User: The target is the DUF5110 domain-containing protein from Candidatus Marsarchaeota.

Target sequence: MAKFDGVKGYLLLEIEKSPNEVTLVFRDNRFLFISAEGGEIVLEGDDVEGSEVEGVSETGGQLEVRFKDGKRLVAKSTVGKLQSESIPE

Starting minibinder: GPSEEKERLFVKMLNAMERILEKKAEKKSESVRETVREILEEIIPEMLKALEEVKKLPSEEERLEKISELVRSASRAWNILRDYIENQ

Structure prediction before any mutation:
Amino acid sequence: MAKFDGVKGYLLLEIEKSPNEVTLVFRDNRFLFISAEGGEIVLEGDDVEGSEVEGVSETGGQLEVRFKDGKRLVAKSTVGKLQSESIPE
Amino acid sequence: GPSEEKERLFVKMLNAMERILEKKAEKKSESVRETVREILEEIIPEMLKALEEVKKLPSEEERLEKISELVRSASRAWNILRDYIENQ
């Protein structure tokens, strides 16, 4: 299974942000957790609640969620790398 | 190992469920918030107890299977509570 198969094609319902963690909640009780080890996360992009995920790209200090309607949500670490985890897969 | 990562992630999922559902319920009314909180205070500890029993299972495959069952159980509770809140 590819890392983000559990969220591709699912509707984003909620975004919860703290200084160093972002929780994305999708339809059918699917979660994507994004965290920064030593810094904070800056969340940028469109108003994406209600949009369906097309794909997720992960590079060093950045994670981008692309949506089928062309919208994007980008999580950026202020210091180092981001870590991401999803459940279920 | 893989099951230990899933255990940690399951706990993160439960904590997120609790925060998000309580916040949604509060937007409806204090009565809805109280009802949701009471239900979560019953469900969350029971799921955590079940997770502790998973750690005692002898094989990685059994532990992963039981965690998957717990995830599905949590998903059912989430759907029920979310539907309840939305209909208030």

All structures and binding outcomes discussed here are computed predictions, not assay results.

Would mutating the binder's Arg8 to Lys and Lys12 to Glu be a gain or a loss for binding?

Model: A large predicted loss. In the binder's first helix, Arg8 forms a salt bridge with target Glu85, while Lys12 pairs with target Glu21 and Glu85 and rests against Phe33. The mutant cannot be placed reliably on the target. Lys8 keeps its charge, so the likelier cause is Glu12, which would face two other acids.

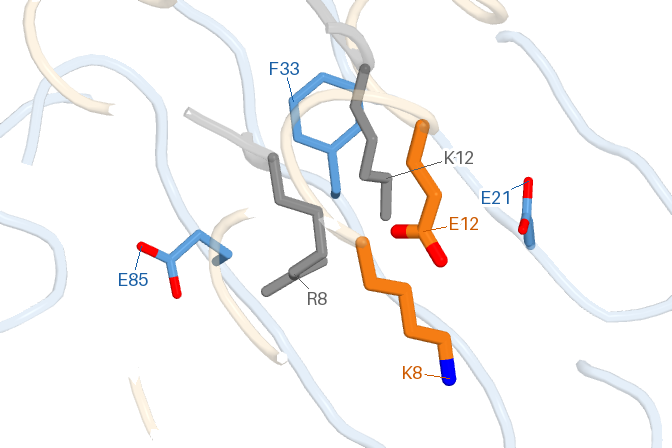
Arg8 to Lys and Lys12 to Glu, with old side chains in gray, new ones in orange, and target Glu21, Phe33 and Glu85 in blue. Only one of the repeated predictions is pictured each time, with dashes for its possible hydrogen bonds; the text counts only contacts that most of the models share.

User: Report the expected outcome of Arg8 to Tyr and Arg19 to His relative to the parent sequence, the best design so far.

Model: Likely much impaired. The two arginines pair with target Glu85 and Glu16, respectively, and no dependable bound structure emerges for the mutant. Tyrosine is neutral and histidine mostly so, which probably costs both salt bridges.

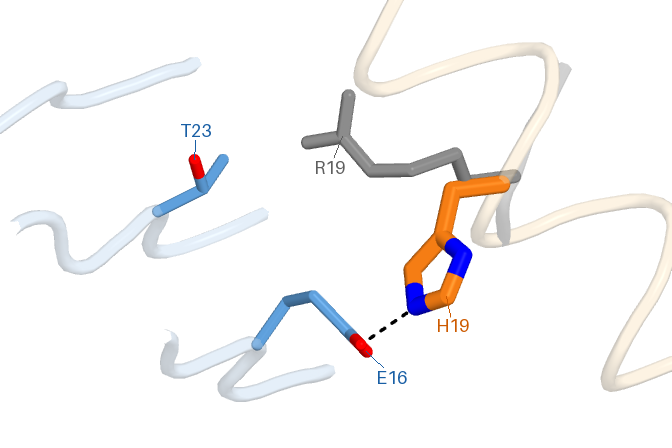
Arg19 to His beside target Glu16 and Thr23.

User: Would Met13 to Pro and Arg82 to Glu be expected to raise or lower binding?

Model: Lower it, most likely. Binder Met13 lies against target Phe31 and Ile87, while Arg82, in the binder's third helix, only grazes target Leu13 and Glu14. The mutant's placement is uncertain, but proline could both shrink a hydrophobic contact and disrupt the first helix, and Glu82 would bring an acid near target Glu14.

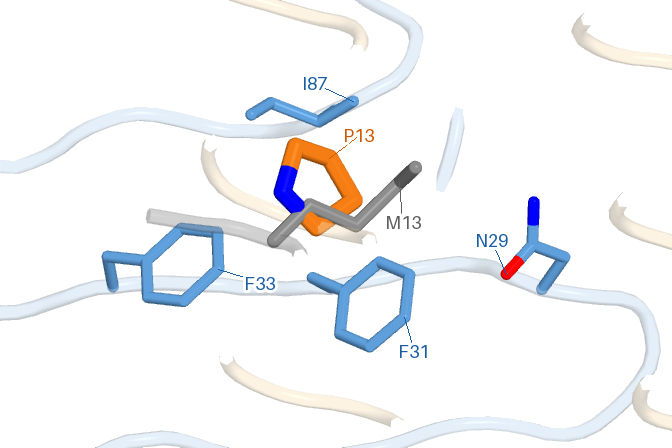
Met13 to Pro with target Asn29, Phe31, Phe33 and Ile87.

User: Should a mutant with Leu9 to Val and Val71 to Thr bind worse than the parent sequence?

Model: Yes, it is predicted to bind worse. Binder Leu9 contacts target Phe33, Glu85 and Ile87, and binder Val71 meets the same isoleucine from the third helix. The new contacts are unresolved. A shorter side chain at 9 and a more polar one at 71 would plausibly cover this hydrophobic patch less well.

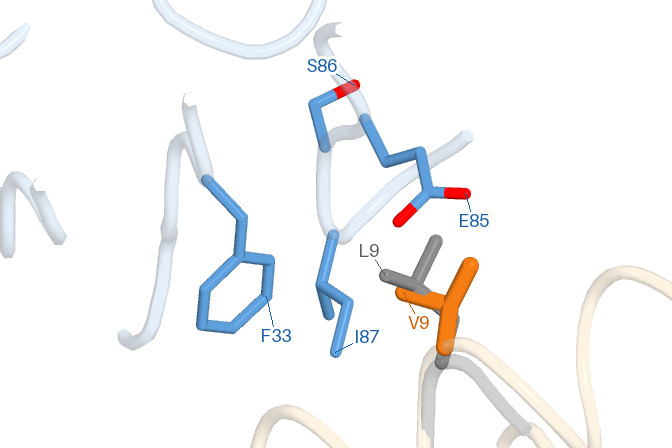
Leu9 to Val with target Phe33, Glu85, Ser86 and Ile87.

User: Are Met13 to Lys, Met17 to Leu and Arg19 to Tyr tolerated without loss of affinity?

Model: No, predicted affinity falls steeply, and no clear binding mode remains. Lys13 would put a charge where methionine meets target Phe31 and Ile87, and Tyr19 cannot keep the salt bridge to target Glu16. Binder Met17 only brushes target Phe31, making its conservative replacement a less likely cause.

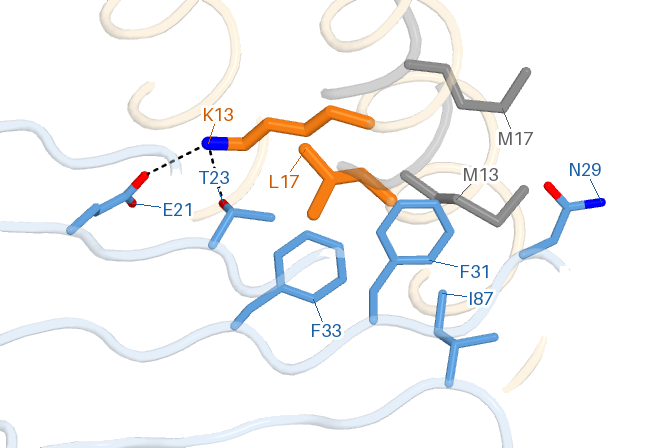
Met13 to Lys and Met17 to Leu near target Asn29, Phe31, Phe33 and Ile87.

User: Rate Glu18 to Lys with Lys24 to His: helps, hurts, or neutral?

Model: Helps greatly in the predictions, and this mutant becomes the parent sequence. His24, in the binder's first helix, hydrogen bonds to target Glu14, replacing the lysine's packing and salt bridge, which binder Lys23 takes over. Binder Trp78 gains contact with target Asp28, while the binder's Arg19, Ile20 and Ser75 each lose a packing contact.

Position 18 has no steady target partner before or after, though its new positive charge may suit this acidic surface. Histidine may let two side chains share target Glu14, but the two mutations' effects cannot be separated here.

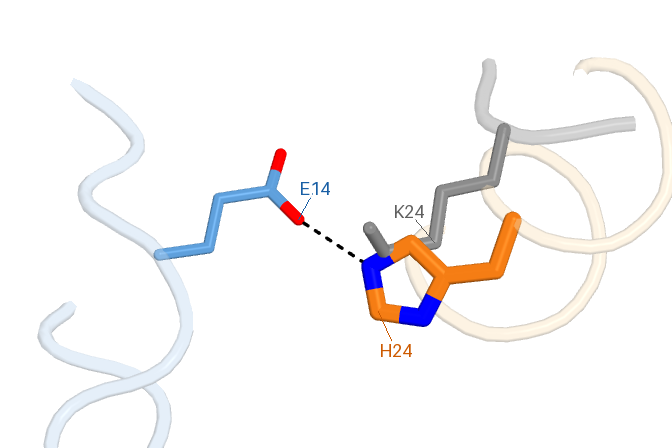
Lys24 to His beside target Glu14.

User: Would Lys6 to Gln, Lys12 to Gln and Met17 to Ile be a gain or a loss?

Model: A large loss is expected. Gln6 gives up the salt bridge to target Glu89, and Gln12 loses the one to target Glu21 while still touching Phe33. Ile17 stays marginal, and the binder's Leu9, Ala16 and Ile20 each shed a hydrophobic contact. Despite some new contacts elsewhere, neutral amides seem poor substitutes for the two charges.

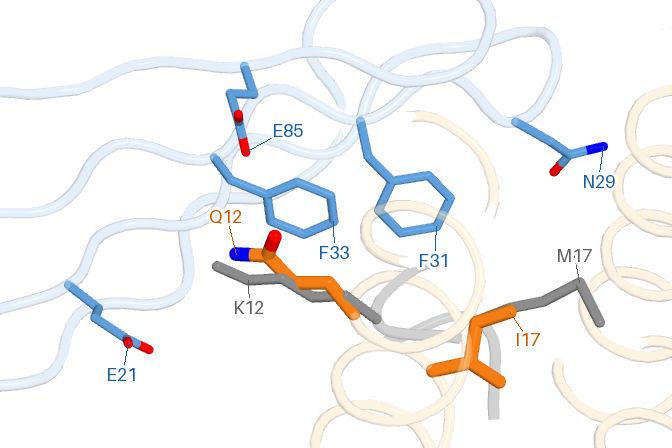
Lys12 to Gln and Met17 to Ile near target Glu21, Phe31 and Phe33.

User: Report the expected outcome of Ile20 to Phe, Ala74 to Ile and Ser75 to Tyr.

Model: Likely far weaker than the parent sequence. Phe20 keeps target Val25 and trades Glu16 for Leu13 and Glu14. Tyr75 lies against target Asn29 and hydrogen bonds to its backbone, where serine hardly reaches, while Ile74 finds no steady partner. However, binder Val71 loses target Ile87 and Pro88, and binder Trp78 loses target Asp28. The added bulk may be shifting the third helix out of place.

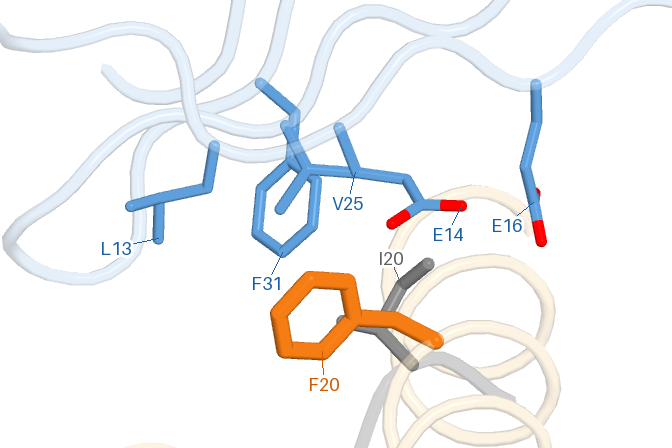
Ile20 to Phe with target Leu13, Glu14, Glu16, Val25 and Phe31.

User: Would Leu9 to Tyr and Lys12 to His be expected to raise or lower binding?

Model: Lower it sharply, most likely. Both original residues touch target Phe33, and the mutant has no trustworthy docked arrangement. Tyrosine may be too large for the leucine's place beside target Ile87, and histidine would probably forfeit the salt bridge to target Glu21.

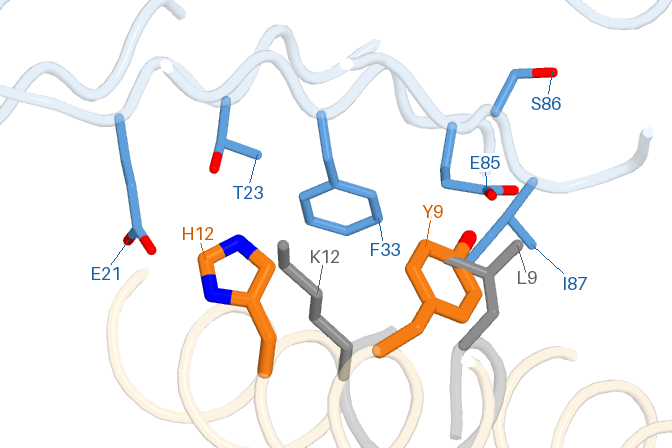
Leu9 to Tyr and Lys12 to His near target Glu21, Phe33, Glu85 and Ile87.

User: Should Lys23 to Leu with Trp78 to Met bind worse than the parent sequence?

Model: Yes, far worse by prediction. Binder Lys23 bridges target Glu14 and Glu16, and Trp78, in the binder's third helix, spreads across target Asp28, Asn29 and Phe31. Where the mutant would sit is unclear, but leucine cannot pair with acids, and flexible methionine probably cannot replace the broad indole ring.

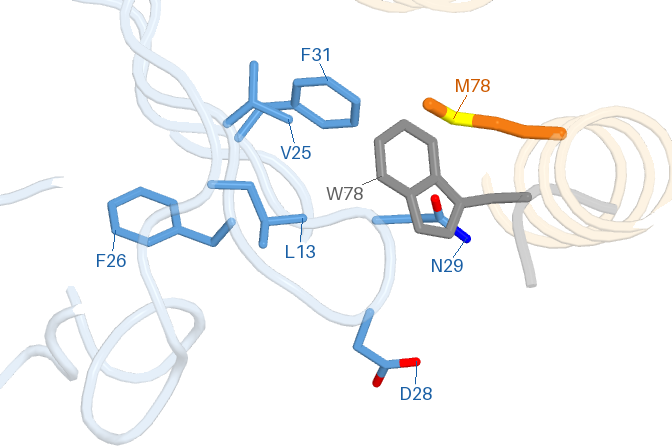
Trp78 to Met near target Val25, Asp28, Asn29 and Phe31.

User: Are Lys6 to Asn, Arg8 to Asp and Arg19 to Asn tolerated without loss of affinity?

Model: No, computed affinity drops heavily. The original residues form salt bridges with target Glu89, Glu85 and Glu16, respectively, and the mutant yields no convincing complex. Removing three positive charges and adding a negative one probably undermines the attraction to this acidic face.

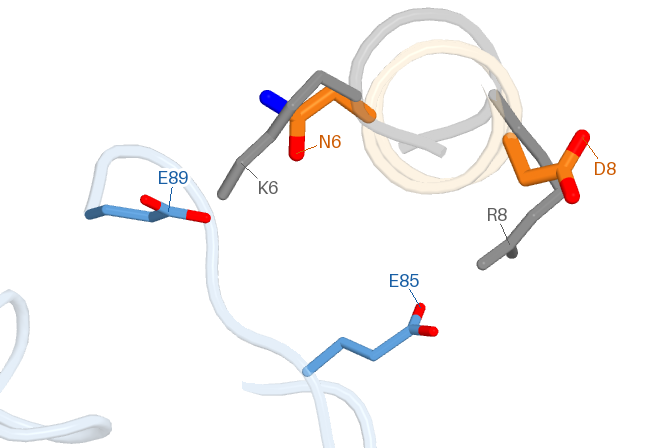
Lys6 to Asn and Arg8 to Asp beside target Glu85 and Glu89.

User: Rate Lys6 to Glu, Arg8 to Trp and His24 to Tyr: helps, hurts, or neutral?

Model: Hurts badly in the predictions, with no settled position on the target. Glu6 could repel target Glu89, Trp8 cannot form the salt bridge to target Glu85, and Tyr24 may not reproduce histidine's hydrogen bond to target Glu14. Both ends of the first helix's contact strip change at once.

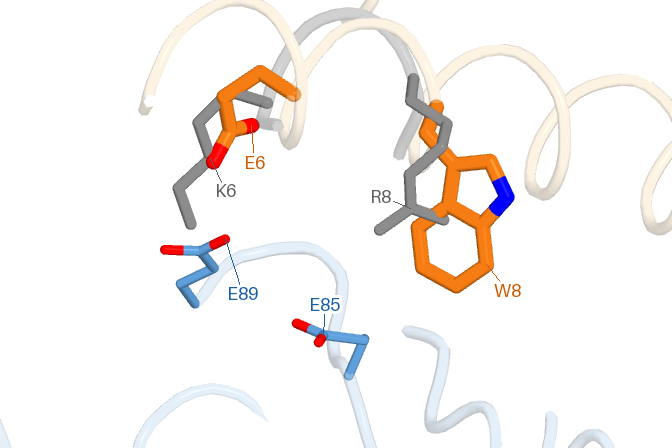
Lys6 to Glu and Arg8 to Trp beside target Glu85 and Glu89.

User: Would Leu9 to Arg, Met17 to His and Trp78 to Tyr be a gain or a loss?

Model: A large modelled loss. The mutant's contacts cannot be assigned with confidence. Arg9 would bring a charge to the leucine's place against target Phe33 and Ile87, and Tyr78 offers less surface to target Asp28, Asn29 and Phe31. His17 replaces a residue that only skims the target.

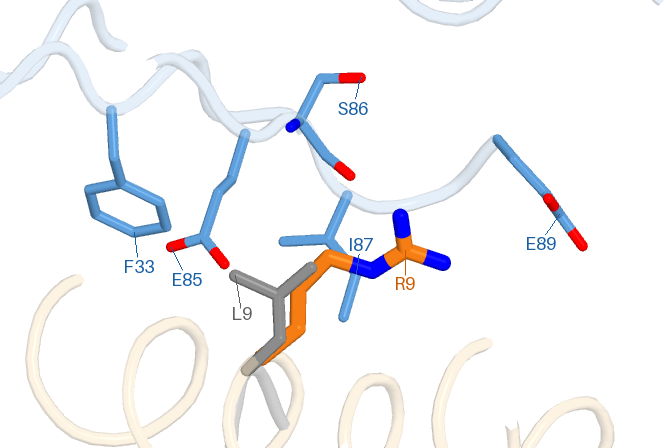
Leu9 to Arg, overlaid on the parent sequence's pose, near target Phe33, Glu85, Ile87 and Glu89.

User: Report the expected outcome of Ala16 to Phe, Met17 to Thr and Lys23 to Arg.

Model: Likely severely impaired. Phe16 keeps alanine's contacts with target Phe31 and Phe33 and adds target Glu16 and Thr23. Binder Thr17 gains a hydrogen bond to target Asn29, and binder Arg23 retains both salt bridges. Yet binder Leu9 loses target Ile87, and binder Trp78 loses target Asp28. The large ring may act as a wedge where alanine allows a close approach.

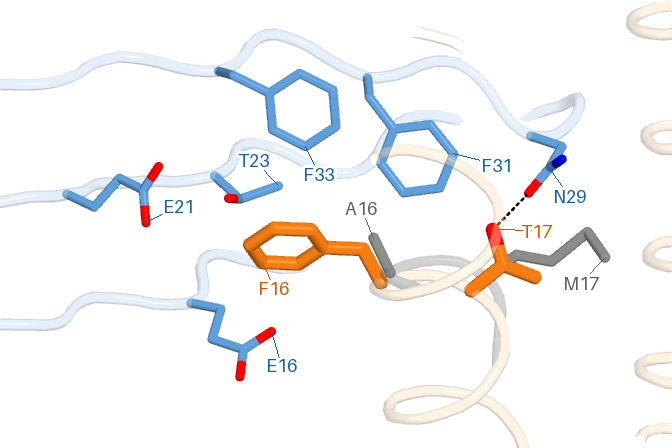
Ala16 to Phe and Met17 to Thr near target Glu16, Thr23, Asn29, Phe31 and Phe33.

User: Would Glu38 to Ser, Glu61 to Lys and Ser68 to Ala be expected to raise or lower binding?

Model: Raise it, most likely, and all three carry forward into the parent sequence. Position 38 is in the second helix and the others are in the third, none in steady contact with the target before or after. Binder Arg19 regains packing against target Glu16, but the contacts do little to explain the gain. Reduced negative charge, or alanine's preference for helices, may contribute.

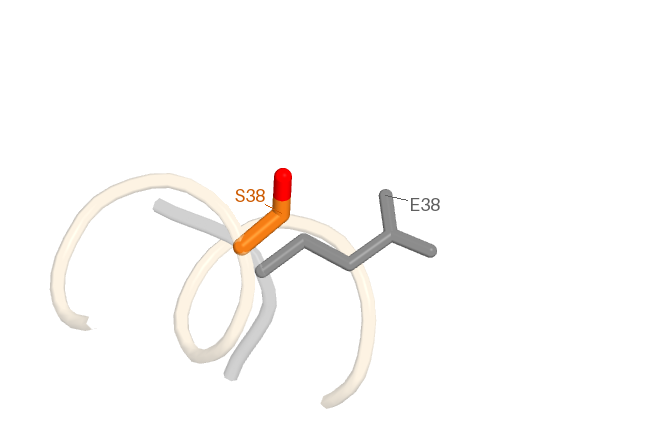
Glu38 to Ser, with no target residue close enough to be drawn.

User: Should His24 to Lys with Glu86 to Lys bind worse than the parent sequence?

Model: Yes, it is predicted to bind far worse. Lys24 replaces the hydrogen bond to target Glu14 with packing and a salt bridge, while Lys86, like the glutamate, has no steady partner. Binder Ser75 engages target Asn29, but the binder's Arg19 and Ile20 lose packing against target Glu16, and Ile20 also leaves target Val25. Extra positive charge apparently does not make up for the altered fit.

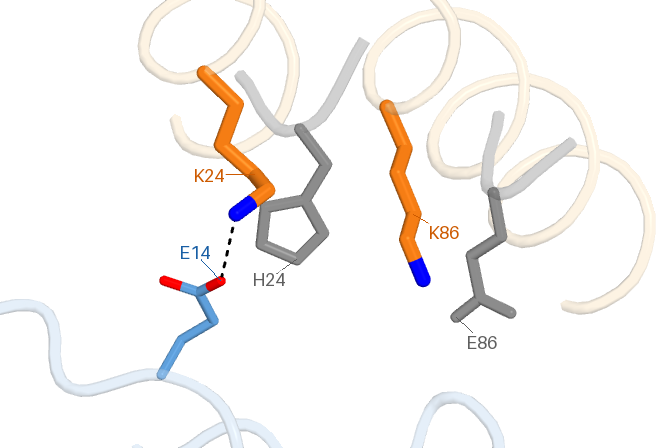
His24 to Lys and Glu86 to Lys, with target Glu14.

User: Are Lys28 to Tyr and Trp78 to Phe tolerated without loss of affinity?

Model: No, a large drop is predicted. Of tryptophan's target partners, Asp28, Asn29 and Phe31, binder Phe78 keeps only Asn29. The binder's Ile20, Lys23 and Val71 also lose contacts, although its third helix gains some polar ones. Binder position 28 has no steady contact in either form, so the smaller ring at 78 is the likelier cause.

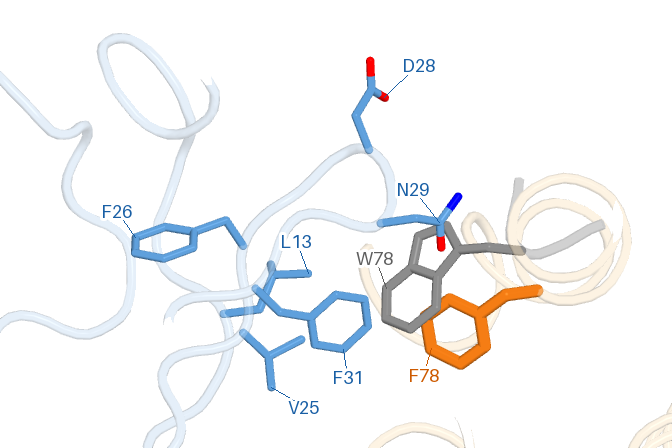
Trp78 to Phe near target Val25, Asp28, Asn29 and Phe31.

User: Rate His24 to Lys, Glu60 to Asp and Glu69 to Asn: helps, hurts, or neutral?

Model: Hurts greatly, as modelled. Lys24 swaps the hydrogen bond to target Glu14 for a salt bridge, and binder Ser75 engages target Asn29. Meanwhile, binder Lys23 loses its bridge to target Glu16, and the binder's Trp78 and Asn79 both lose target Asp28. Positions 60 and 69 make no lasting target contact, so suspicion falls on position 24.

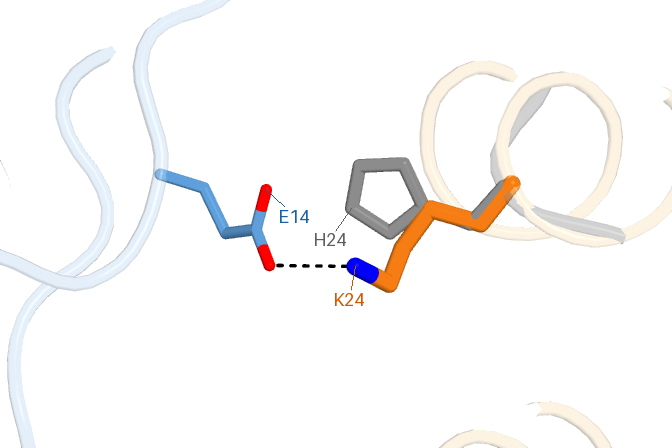
His24 to Lys beside target Glu14, with the parent binder overlaid on the mutant's pose.

User: Would Asn15 to Glu, His24 to Lys and Glu60 to Asp be a gain or a loss?

Model: A large predicted loss. Lys24 again pairs with target Glu14, and binder Lys23 loses its bridges to both target Glu14 and Glu16. Positions 15 and 60 have no steady partners. All three mutants restoring Lys24 fare much worse, which suggests that histidine fits better beside its neighbours, although that mutation never appears alone.

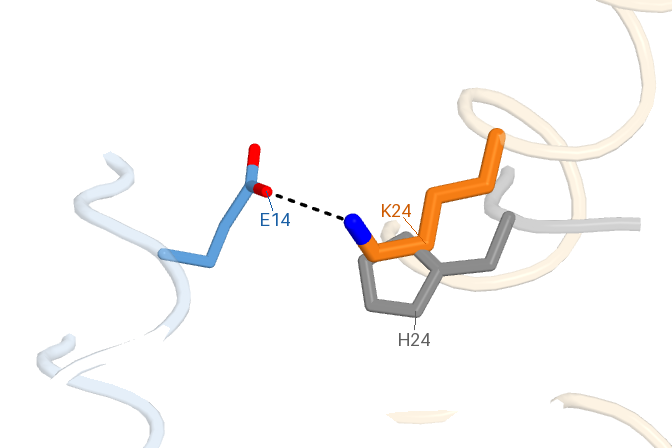
His24 to Lys beside target Glu14.

User: Which design comes out best overall?

Model: The one carrying Glu18 to Lys, Lys24 to His, Glu38 to Ser, Glu61 to Lys and Ser68 to Ala. It is predicted to bind far better than the starting design, and its interface is modelled with confidence.

Final sequence: GPSEEKERLFVKMLNAMKRILEKHAEKKSESVRETVRSILEEIIPEMLKALEEVKKLPSEKERLEKIAELVRSASRAWNILRDYIENQ

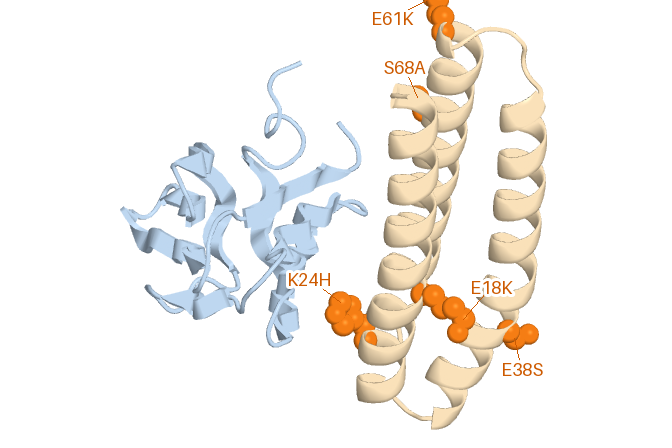
The whole final complex, with the target in pale blue, the binder in pale orange and side chains that differ from the start as orange spheres.

User: What does this target want from a binder?

Model: The predictions favor a closely fitted hydrophobic centre bordered by positive charges, though every mutant combines mutations, so individual roles are inferred. Along the binder's first helix, Lys6, Arg8, Lys12 and Arg19 pair with target Glu89, Glu85, Glu21 and Glu16, respectively. Binder Lys23 bridges target Glu14 and Glu16, with a hydrogen-bonding histidine preferred beside it at 24.

In the centre, the binder's Leu9, Met13, Ala16, Ile20 and Val71 supply small or medium nonpolar side chains that cover target Val25, Phe31, Phe33, Ile87 and Pro88. Position 78 favors tryptophan's broad ring across target Asp28, Asn29 and Phe31, with binder Asn79 hydrogen bonding to that aspartate.

The predictions argue against neutralizing or reversing the bordering charges, putting charge or proline in the centre, shrinking Trp78, or crowding positions 9, 16, 20 and 75 with aromatic rings. Replacing acids outside the interface may help, provided the existing contacts stay intact.